# Reading a nanobody interface on a PRC-barrel protein

The surface covered by this nanobody combines largely hydrophobic strands with loops that carry polar and charged side chains. It belongs to a PRC-barrel domain-containing protein from Syntrophomonadaceae.

Target sequence: MKLRNILSLPVFYEPTATVIGSVKEVVVDDSYRIDYLIINTNESEVRMIPSPCFVLGQHAVLIHDMASIKPCPAREESTVYEKKVGDVIYDEQGREVGAVSDFIISAQDHRVWGVEVYSGALNDILQGRCEIPLDQVTWKSITSAVIESERRA

Starting nanobody: EVQLVESGGGLVQPGGSLRLSCAASGRTDGIFFYGWFRQAPGKGRELVASILADNDYTYYPDSVEGRFTISRDNAKRMVYLQMNSLRAEDTAVYYCAANVGGGDAGFYTYWGQGTQVTVSS

Here is the predicted structure of the unmutated complex.
């Protein structure tokens, strides 16, 4: 699932079948895993849920224990997501292919397995956006990466 | 818009088994969560099993873990609760619930009318 589709998902407390808040932010760590979610509660408080404590569904984030909702940690540096989205993608010949537009999340294990690539509005409409496995991406600088020439289409 | 009808309740001896069924009808394409809940007289309603529609992830509270099993037949739009090793404290009205999300109605829970399970010697 795309990381942006996790934003604004309701937080669903299974034991009472009730919505208790919504996802505000997905915090991805340097190992390309979801570390925790930041949520808005129904009381307009900002809280966090650690990665082991929630299940990602397509329509909701699920928790089964209210104790999983914790105070937010102190604000740190920009997340990996914030740092890498917008990075320019080049092929092995140095030609610009596009830019990172999102992360692709495995809902089952909370890992980033790939990146979505924006390659121009017209091209994306005609062919859709490419999804490239993370192991085919080499980060060359703080703003750029290189992929294998075929993208594994 | 979603209708849920439970069946399979009844009287059973301690240690016995029952299988509850929940038939879902109407606009079921937006359902993301099915749950079995129970309510004993004078007590609040509590979850006893749940299953996610998209990946079949299941959850059970400690009180029924290992004794109850939730399952689905998507083709028949059925949800089941297999209850084994029943105890007197399992006596309650059992409700099927379904949650929908992302539609015009927003998030909403549909409830069945309930089926009585009585465990007595």
């Amino acid at each position: 699932m795309k990381l942006r589709n996790i934003l604004s998902l309701p937080v669903f407390y299974e034991p009472t079948a009730t919505v208790i808040g919504s996802v505000k932010e997905v915090v991805v760590d340097d190992s390309y895993r979801i570390d925790y979610l930041i949520i808005n509660t129904n009381e307009s408080e900002v809280r966090m849920i650690p990665s082991p404590c929630f299940v990602l569904g397509q329509h909701a984030v699920l928790i089964h224990d209210m104790a999983s909702i914790k105070p937010c940690p102190a604000r740190e540096e920009s997340t990996v997501y914030e740092k890498k989205v917008g990075d320019v993608i080049y092929d092995e010949q140095g030609r610009e292919v596009g830019a990172v537009s999102d992360f692709i999340i495995s809902a089952q294990d909370h890992r980033v397995w790939g990146v979505e690539v924006y390659s121009g509005a017209l091209n994306d409409i005609l062919q859709g956006r490419c999804e490239i496995p993370l192991d085919q991406v080499t980060w060359k600088s703080i703003t750029s990466a290189v992929i294998e020439s075929e993208r594994r289409a | 818009e979603v209708q849920l009808v439970e069946s399979g309740g009844g009287l059973v001896q301690p240690g016995g088994s029952l299988r509850l069924s929940c038939a879902a009808s109407g606009r079921t394409d937006g359902i993301f969560f099915y749950g079995w809940f129970r309510q004993a007289p004078g007590k609040g309603r509590e979850l006893v099993a749940s299953i996610l529609a998209d990946n079949d992830y299941t959850y059970y509270p400690d009180s029924v873990e290992g004794r109850f099993t939730i399952s689905r037949d998507n083709a028949k739009r059925m949800v089941y609760l297999q209850m084994n090793s029943l105890r007197a404290e399992d006596t309650a009205v059992y409700y099927c619930a379904a949650n929908v999300g992302g539609g015009d109605a927003g998030f909403y829970t549909y409830w069945g009318q309930g089926t009585q399970v009585t465990v007595s010697s």

The target's strands contribute Pro10, Phe12, Ala17, Val19 and Leu62, while its loops supply Glu14 to Thr16, Val55 to Ala60, and His64. Numbering runs sequentially along each chain and follows no antibody scheme.

All structures and outcomes here come from computation, with no affinity measured. Each candidate carries mutations in the nanobody and is compared with the running best, initially the starting sequence.

## 1. Positions 52, 54 and 57

In CDR2, Leu52 touches target Leu62, Asp54 hydrogen-bonds to the backbone of target Gln58, and Tyr57 meets target Val55. What follows from mutating leucine 52 to phenylalanine, aspartate 54 to glutamate and tyrosine 57 to phenylalanine?

Prediction: The candidate underperforms in silico and has no reliable placement on the target. Longer or bulkier side chains may disturb the loop's fit, but no single mutation can be blamed.

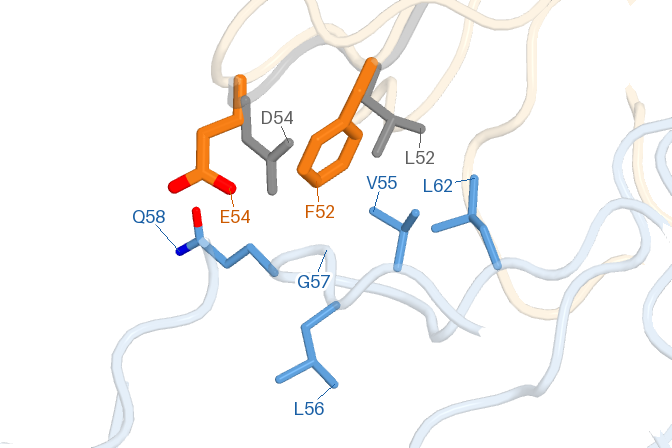
Leucine 52 to phenylalanine and aspartate 54 to glutamate, overlaid on the earlier pose near target Gln58 and Leu62, with old side chains gray, new ones orange and target residues blue. Only one of the repeated predictions is pictured each time, with dashes for its possible hydrogen bonds; the text counts only contacts that most of the models share.

## 2. Positions 33, 59 and 107

Binder Phe33 lies against target Phe12 and Glu14, binder Tyr59 against His64, and binder Phe107 against Pro10 and Val19. How does a candidate fare with phenylalanine 33 to lysine, tyrosine 59 to histidine and phenylalanine 107 to tyrosine?

Prediction: Predicted affinity is lower, and the binding mode is uncertain. Lysine could in principle pair with Glu14, but the combination may sacrifice too much hydrophobic contact.

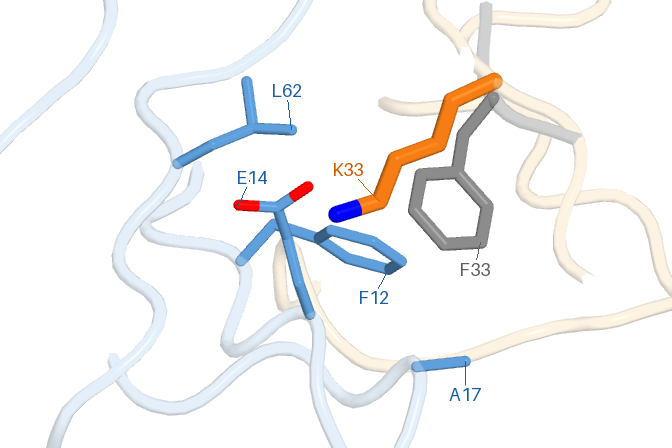
Phenylalanine 33 to lysine, overlaid on the earlier pose beside target Phe12 and Glu14.

## 3. Positions 50 and 55

In CDR2, Ser50 hydrogen-bonds to target Glu14, while Asn55 has no lasting contact. What is the effect of serine 50 to tyrosine with asparagine 55 to phenylalanine?

Prediction: This candidate is predicted to bind worse, with no dependable pose. Tyrosine retains a hydroxyl but holds it much farther out, possibly beyond a useful position for Glu14.

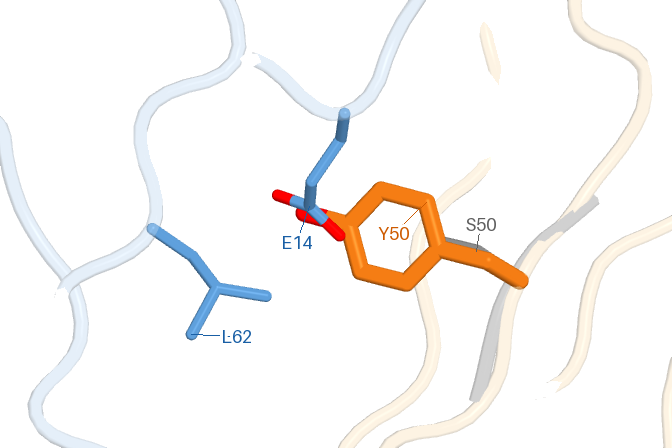
Serine 50 to tyrosine, overlaid on the earlier pose near target Glu14 and Leu62.

## 4. Positions 50, 52 and 107

Binder Ser50 bonds to target Glu14, Leu52 meets target Leu62, and Phe107 covers target Pro10 and Val19. What happens with serine 50 to threonine, leucine 52 to threonine and phenylalanine 107 to glycine?

Prediction: The candidate underperforms in silico, and its contacts cannot be assigned. Removing the CDR3 ring and shortening the leucine plausibly leaves hydrophobic target surface uncovered.

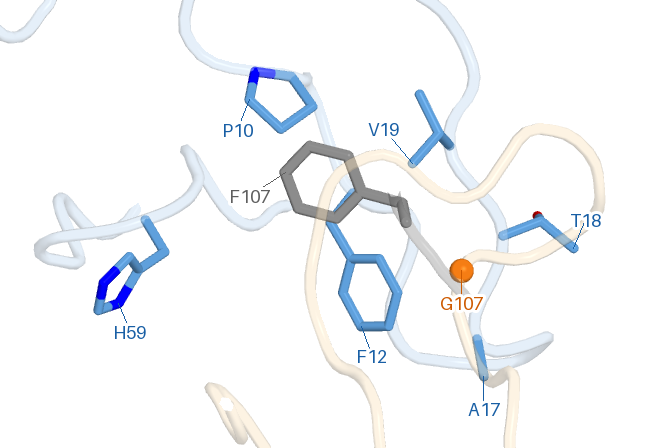
Phenylalanine 107 to glycine, overlaid on the earlier pose near target Pro10 and Val19.

## 5. Position 32

Phe32 in CDR1 rests against target Phe12, His59 and Ala60. How does phenylalanine 32 to histidine compare?

Prediction: Predicted affinity falls, and the model no longer settles on a pose. Since this mutation stands alone, it suggests that a smaller, more polar ring suits the site less well.

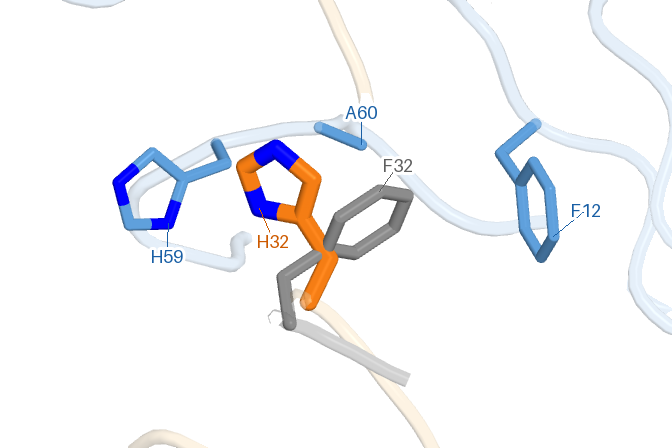
Phenylalanine 32 to histidine, overlaid on the earlier pose beside target Phe12, His59 and Ala60.

## 6. Positions 32 and 107

Binder Phe32 contacts target Phe12, His59 and Ala60, and binder Phe107 contacts Pro10 and Val19. What comes of phenylalanine 32 to proline with phenylalanine 107 to aspartate?

Prediction: Binding is predicted to be worse, and no trustworthy complex emerges. Proline constrains the backbone and aspartate brings charge to a nonpolar patch, so either could be responsible.

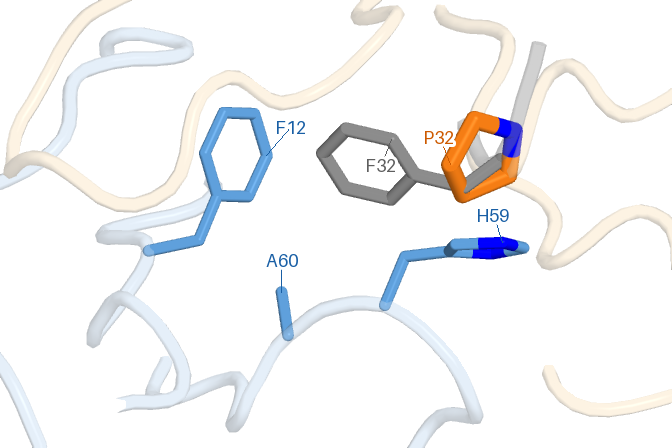
Phenylalanine 32 to proline, overlaid on the earlier pose near target Phe12, His59 and Ala60.

## 7. Positions 52, 54 and 107

Binder Leu52, Asp54 and Phe107 engage target Leu62, Gln58 and the Pro10/Val19 patch, respectively. Where do leucine 52 to threonine, aspartate 54 to leucine and phenylalanine 107 to valine lead?

Prediction: The candidate trails the running best in silico, with its placement unresolved. A leucine side chain cannot hydrogen-bond to the Gln58 backbone, and the smaller replacements probably cover less surface.

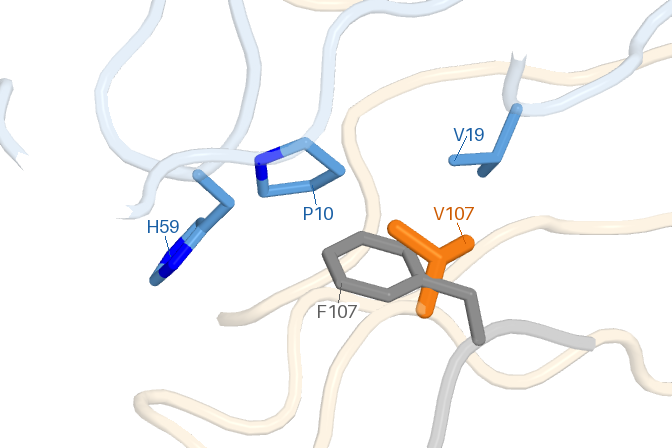
Phenylalanine 107 to valine, with target Pro10, Val19 and His59.

## 8. Positions 54 and 57

Binder Asp54 bonds to the backbone of target Gln58, and binder Tyr57 leans on target Val55. What do aspartate 54 to asparagine and tyrosine 57 to phenylalanine do?

Prediction: Predicted affinity is lower, and the pose is doubtful. Both mutations roughly preserve shape, so the missing charge or hydroxyl may matter.

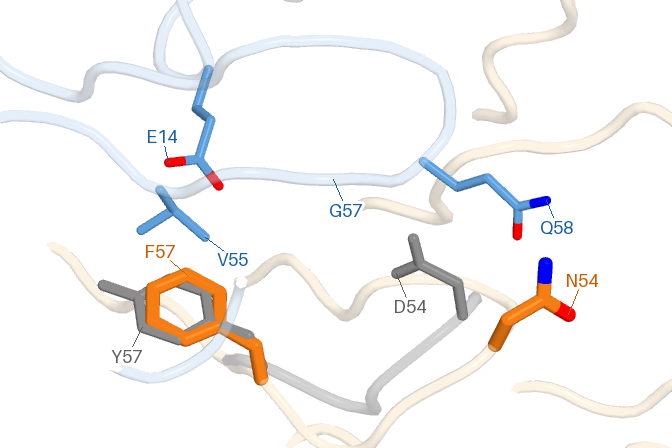
Aspartate 54 to asparagine and tyrosine 57 to phenylalanine, overlaid on the earlier pose near target Val55 and Gln58.

## 9. Positions 32 and 54

Binder Phe32 touches target Phe12, His59 and Ala60, while Asp54 holds the backbone of target Gln58. What results from phenylalanine 32 to methionine with aspartate 54 to asparagine?

Prediction: The candidate is predicted to bind worse and cannot be placed reliably. Methionine is hydrophobic but lacks a flat ring, and asparagine may be a weaker hydrogen-bond acceptor than aspartate. Their effects cannot be separated.

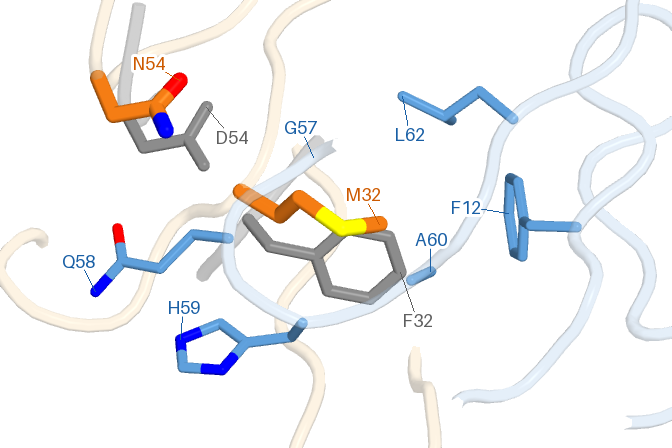
Phenylalanine 32 to methionine and aspartate 54 to asparagine, with target Phe12, Gln58, His59 and Ala60.

## 10. Position 59

Tyr59 in CDR2 sits against target His64. What difference does tyrosine 59 to phenylalanine make?

Prediction: Predicted affinity is essentially unchanged, so the running best keeps its tyrosine. Phe59 still meets His64, suggesting that the hydroxyl is dispensable.

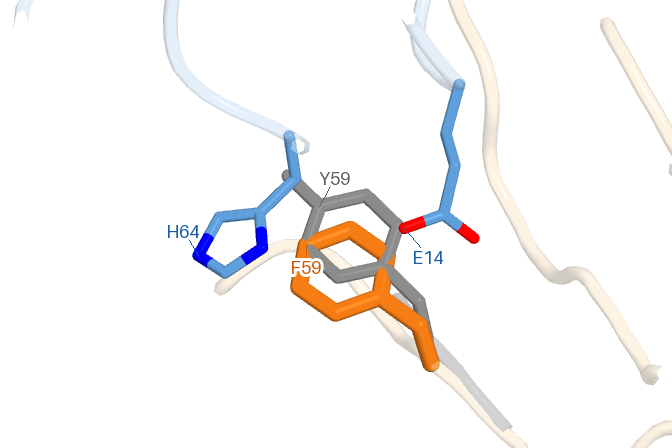
Tyrosine 59 to phenylalanine, with target Glu14 and His64.

## 11. Positions 32, 33 and 59

Binder Phe32 and Phe33 share target Phe12, with the former also touching His59 and Ala60 and the latter Glu14. Binder Tyr59 meets target His64. How do phenylalanine 32 to tyrosine, phenylalanine 33 to leucine and tyrosine 59 to asparagine perform together?

Prediction: They underperform in silico, leaving the binding mode unclear. Losing the rings at 33 and 59 is a plausible cause, though the added hydroxyl could contribute.

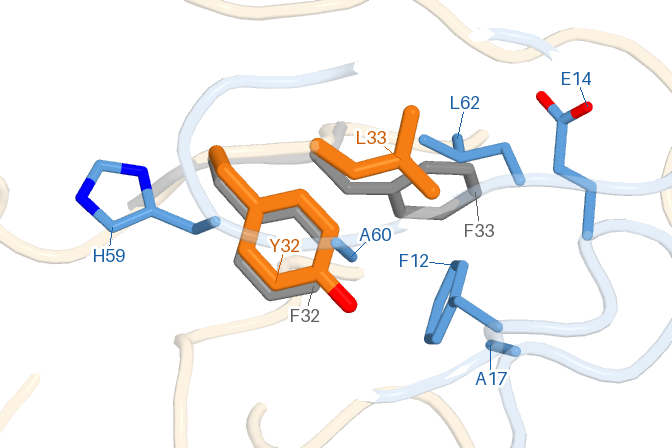
Phenylalanine 32 to tyrosine and phenylalanine 33 to leucine, overlaid on the earlier pose near target Phe12, Glu14 and His59.

## 12. Position 59

Binder Tyr59 presents its ring to target His64. What is the outcome of tyrosine 59 to leucine?

Prediction: Predicted affinity drops, and no convincing pose remains. Because phenylalanine is tolerated, the site seems to favor a six-membered aromatic ring over hydrophobicity alone.

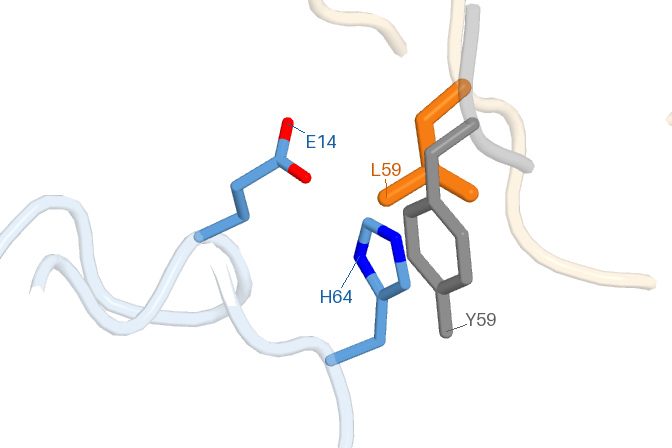
Tyrosine 59 to leucine, with target Glu14 and His64.

## 13. Position 50

Binder Ser50 hydrogen-bonds to target Glu14. How does the design respond to serine 50 to alanine?

Prediction: It is predicted to bind worse, and its position becomes uncertain. Only a hydroxyl is removed, which points to the bond with Glu14 as important.

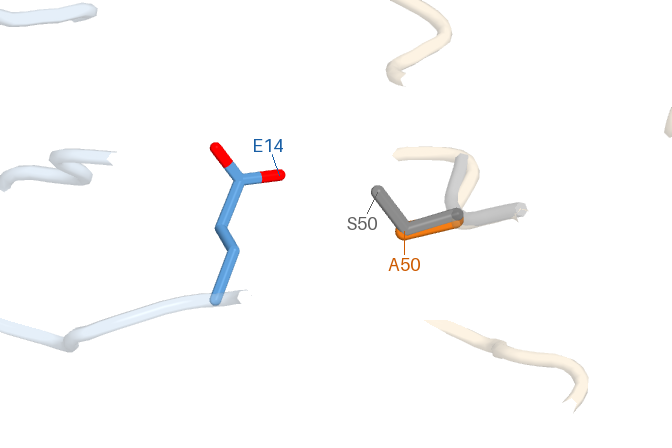
Serine 50 to alanine, overlaid on the earlier pose beside target Glu14.

## 14. Positions 52 and 55

Binder Leu52 nestles against target Leu62, whereas Asn55 has no regular partner. What about leucine 52 to tryptophan with asparagine 55 to serine?

Prediction: The candidate underperforms in silico, without a well-defined complex. Tryptophan may be too bulky here, although the serine could also affect the loop.

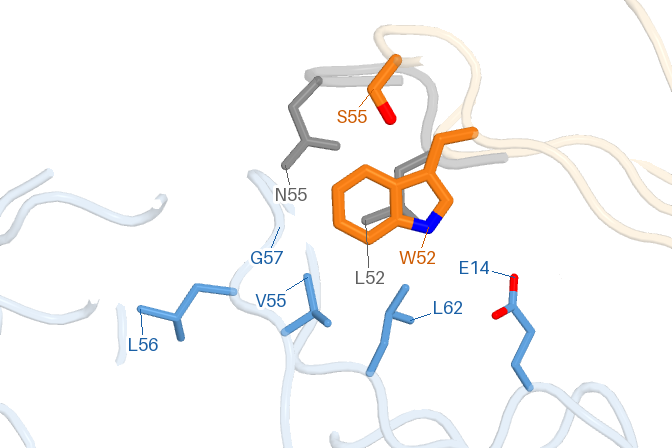
Leucine 52 to tryptophan and asparagine 55 to serine, with target Glu14, Val55 and Leu62.

## 15. Positions 33, 101 and 106

Binder Phe33 contacts target Phe12 and Glu14, while Gly101 and Gly106 in CDR3 make no consistent contact. What follows from phenylalanine 33 to tyrosine, glycine 101 to valine and glycine 106 to threonine?

Prediction: Predicted affinity is much higher, and this candidate becomes the running best. Tyr33 keeps the old contacts, reaches target Leu62 and hydrogen-bonds to Glu14. Val101 grazes target His59, and Thr106 finds no stable partner. Elsewhere, binder Phe107 gains contact with target Phe12, while binder Phe37 loses target Thr16.

The new hydrogen bond is an attractive explanation, but replacing the glycines may also stiffen CDR3, so the credit belongs to the set.

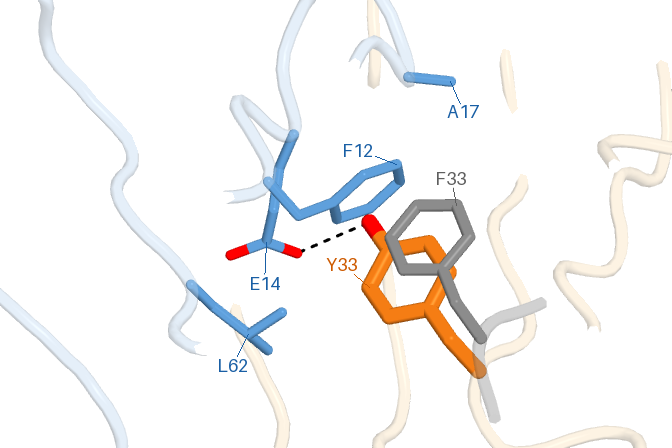
Phenylalanine 33 to tyrosine, with target Phe12, Glu14 and Leu62.

## 16. Position 99

Asn99 in CDR3 lies against target Phe12. How does asparagine 99 to alanine fare?

Prediction: It outperforms the running best in silico and is carried forward. Ala99 still touches Phe12, and a small nonpolar side chain probably suits that ring better than a polar amide.

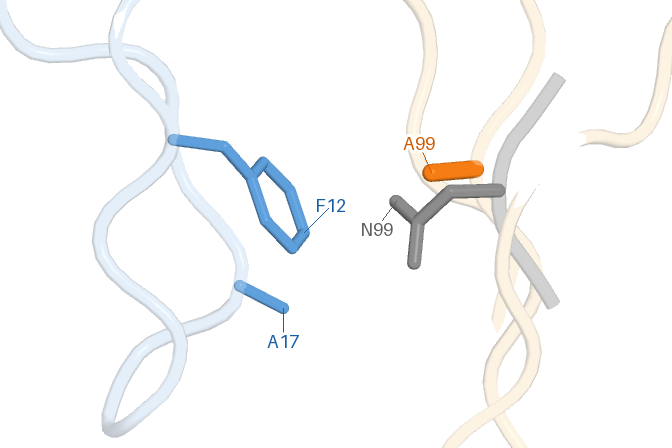
Asparagine 99 to alanine, with target Phe12 and Ala17.

## 17. Position 33

Binder Tyr33 touches target Phe12 and Leu62 and hydrogen-bonds to Glu14. What does tyrosine 33 to aspartate do?

Prediction: The candidate is predicted to bind far worse, with no credible pose, so Tyr33 stays. Aspartate removes the ring and the hydrogen-bond donor, and its negative charge probably repels Glu14.

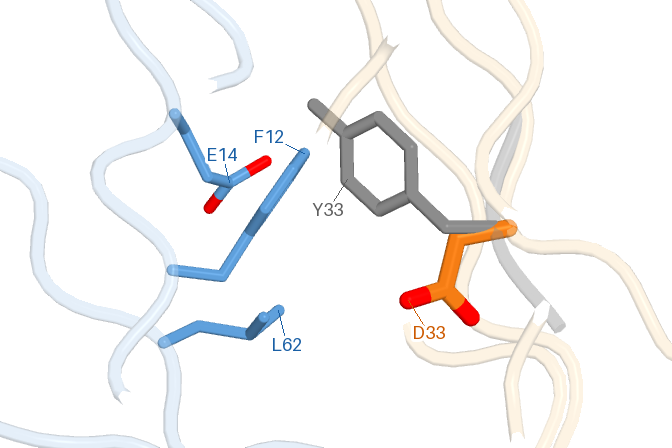
Tyrosine 33 to aspartate, overlaid on the earlier pose near target Phe12, Glu14 and Leu62.

## 18. Positions 53 and 105

Neither Ala53 in CDR2 nor Ala105 in CDR3 keeps in contact with the target. What is the effect of alanine 53 to valine with alanine 105 to glycine?

Prediction: Predicted affinity is higher, and both mutations join the running best. Neither new residue engages the target consistently, so contacts do not explain the gain.

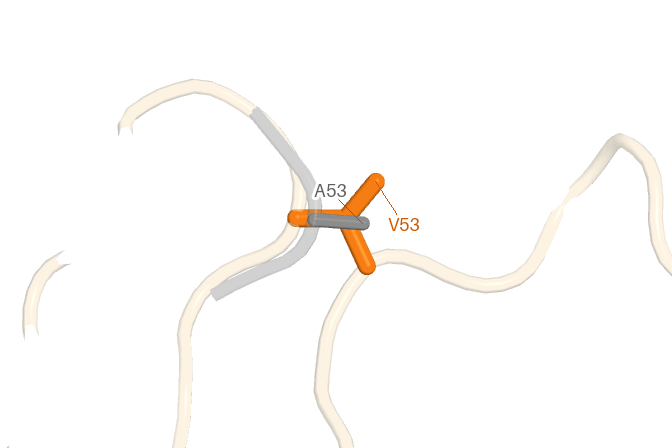
Alanine 53 to valine, with no target residue close enough to be drawn.

## The resulting design

Candidate 18 is the overall best, carrying Tyr33, Val53, Ala99, Val101, Gly105 and Thr106. It is predicted to bind far better than the starting nanobody, although its modelled interface is only moderately confident.

Final sequence: EVQLVESGGGLVQPGGSLRLSCAASGRTDGIFYYGWFRQAPGKGRELVASILVDNDYTYYPDSVEGRFTISRDNAKRMVYLQMNSLRAEDTAVYYCAAAVVGGDGTFYTYWGQGTQVTVSS

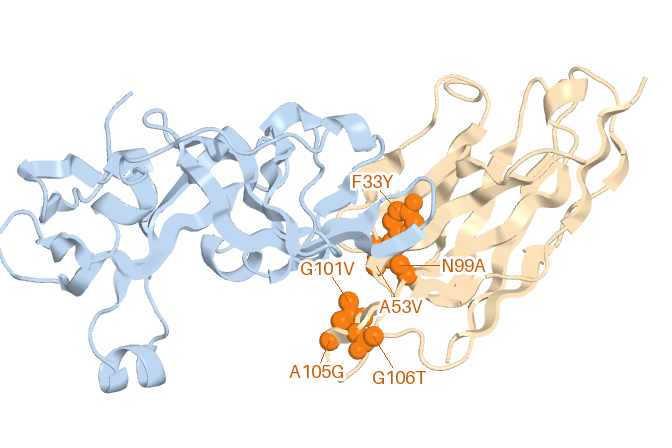
The whole final complex, with the target pale blue, the binder pale orange and side chains that differ from the start as orange spheres.

## What this target wants from a binder

The predictions favor hydrophobic cover for the target's strands and hydroxyl partners for its Glu14. Binder Tyr33 supplies both, lying against target Phe12 and Leu62 while sharing Glu14 with Ser50. Single mutations also support a small nonpolar residue at binder position 99 beside target Phe12, phenylalanine at 32 by target His59 and Ala60, and tyrosine or phenylalanine at 59 against target His64.

Binder Leu52 on target Leu62, Asp54 at the Gln58 backbone, Tyr57 on Val55, and Phe107 over Pro10 and Val19 appear worth keeping, though they are only ever mutated in combinations. In the final model, binder Val101 also meets target His59 and framework Leu47 touches Glu14. Framework Phe37 and Trp111 contact target Ala17, whose backbone hydrogen-bonds to binder Thr109.

The predictions argue against a negative charge at binder position 33, losing the hydroxyl at 50, histidine at 32 and leucine at 59. More tentatively, they disfavor resizing Leu52, neutralizing Asp54 or stripping the ring from Phe107.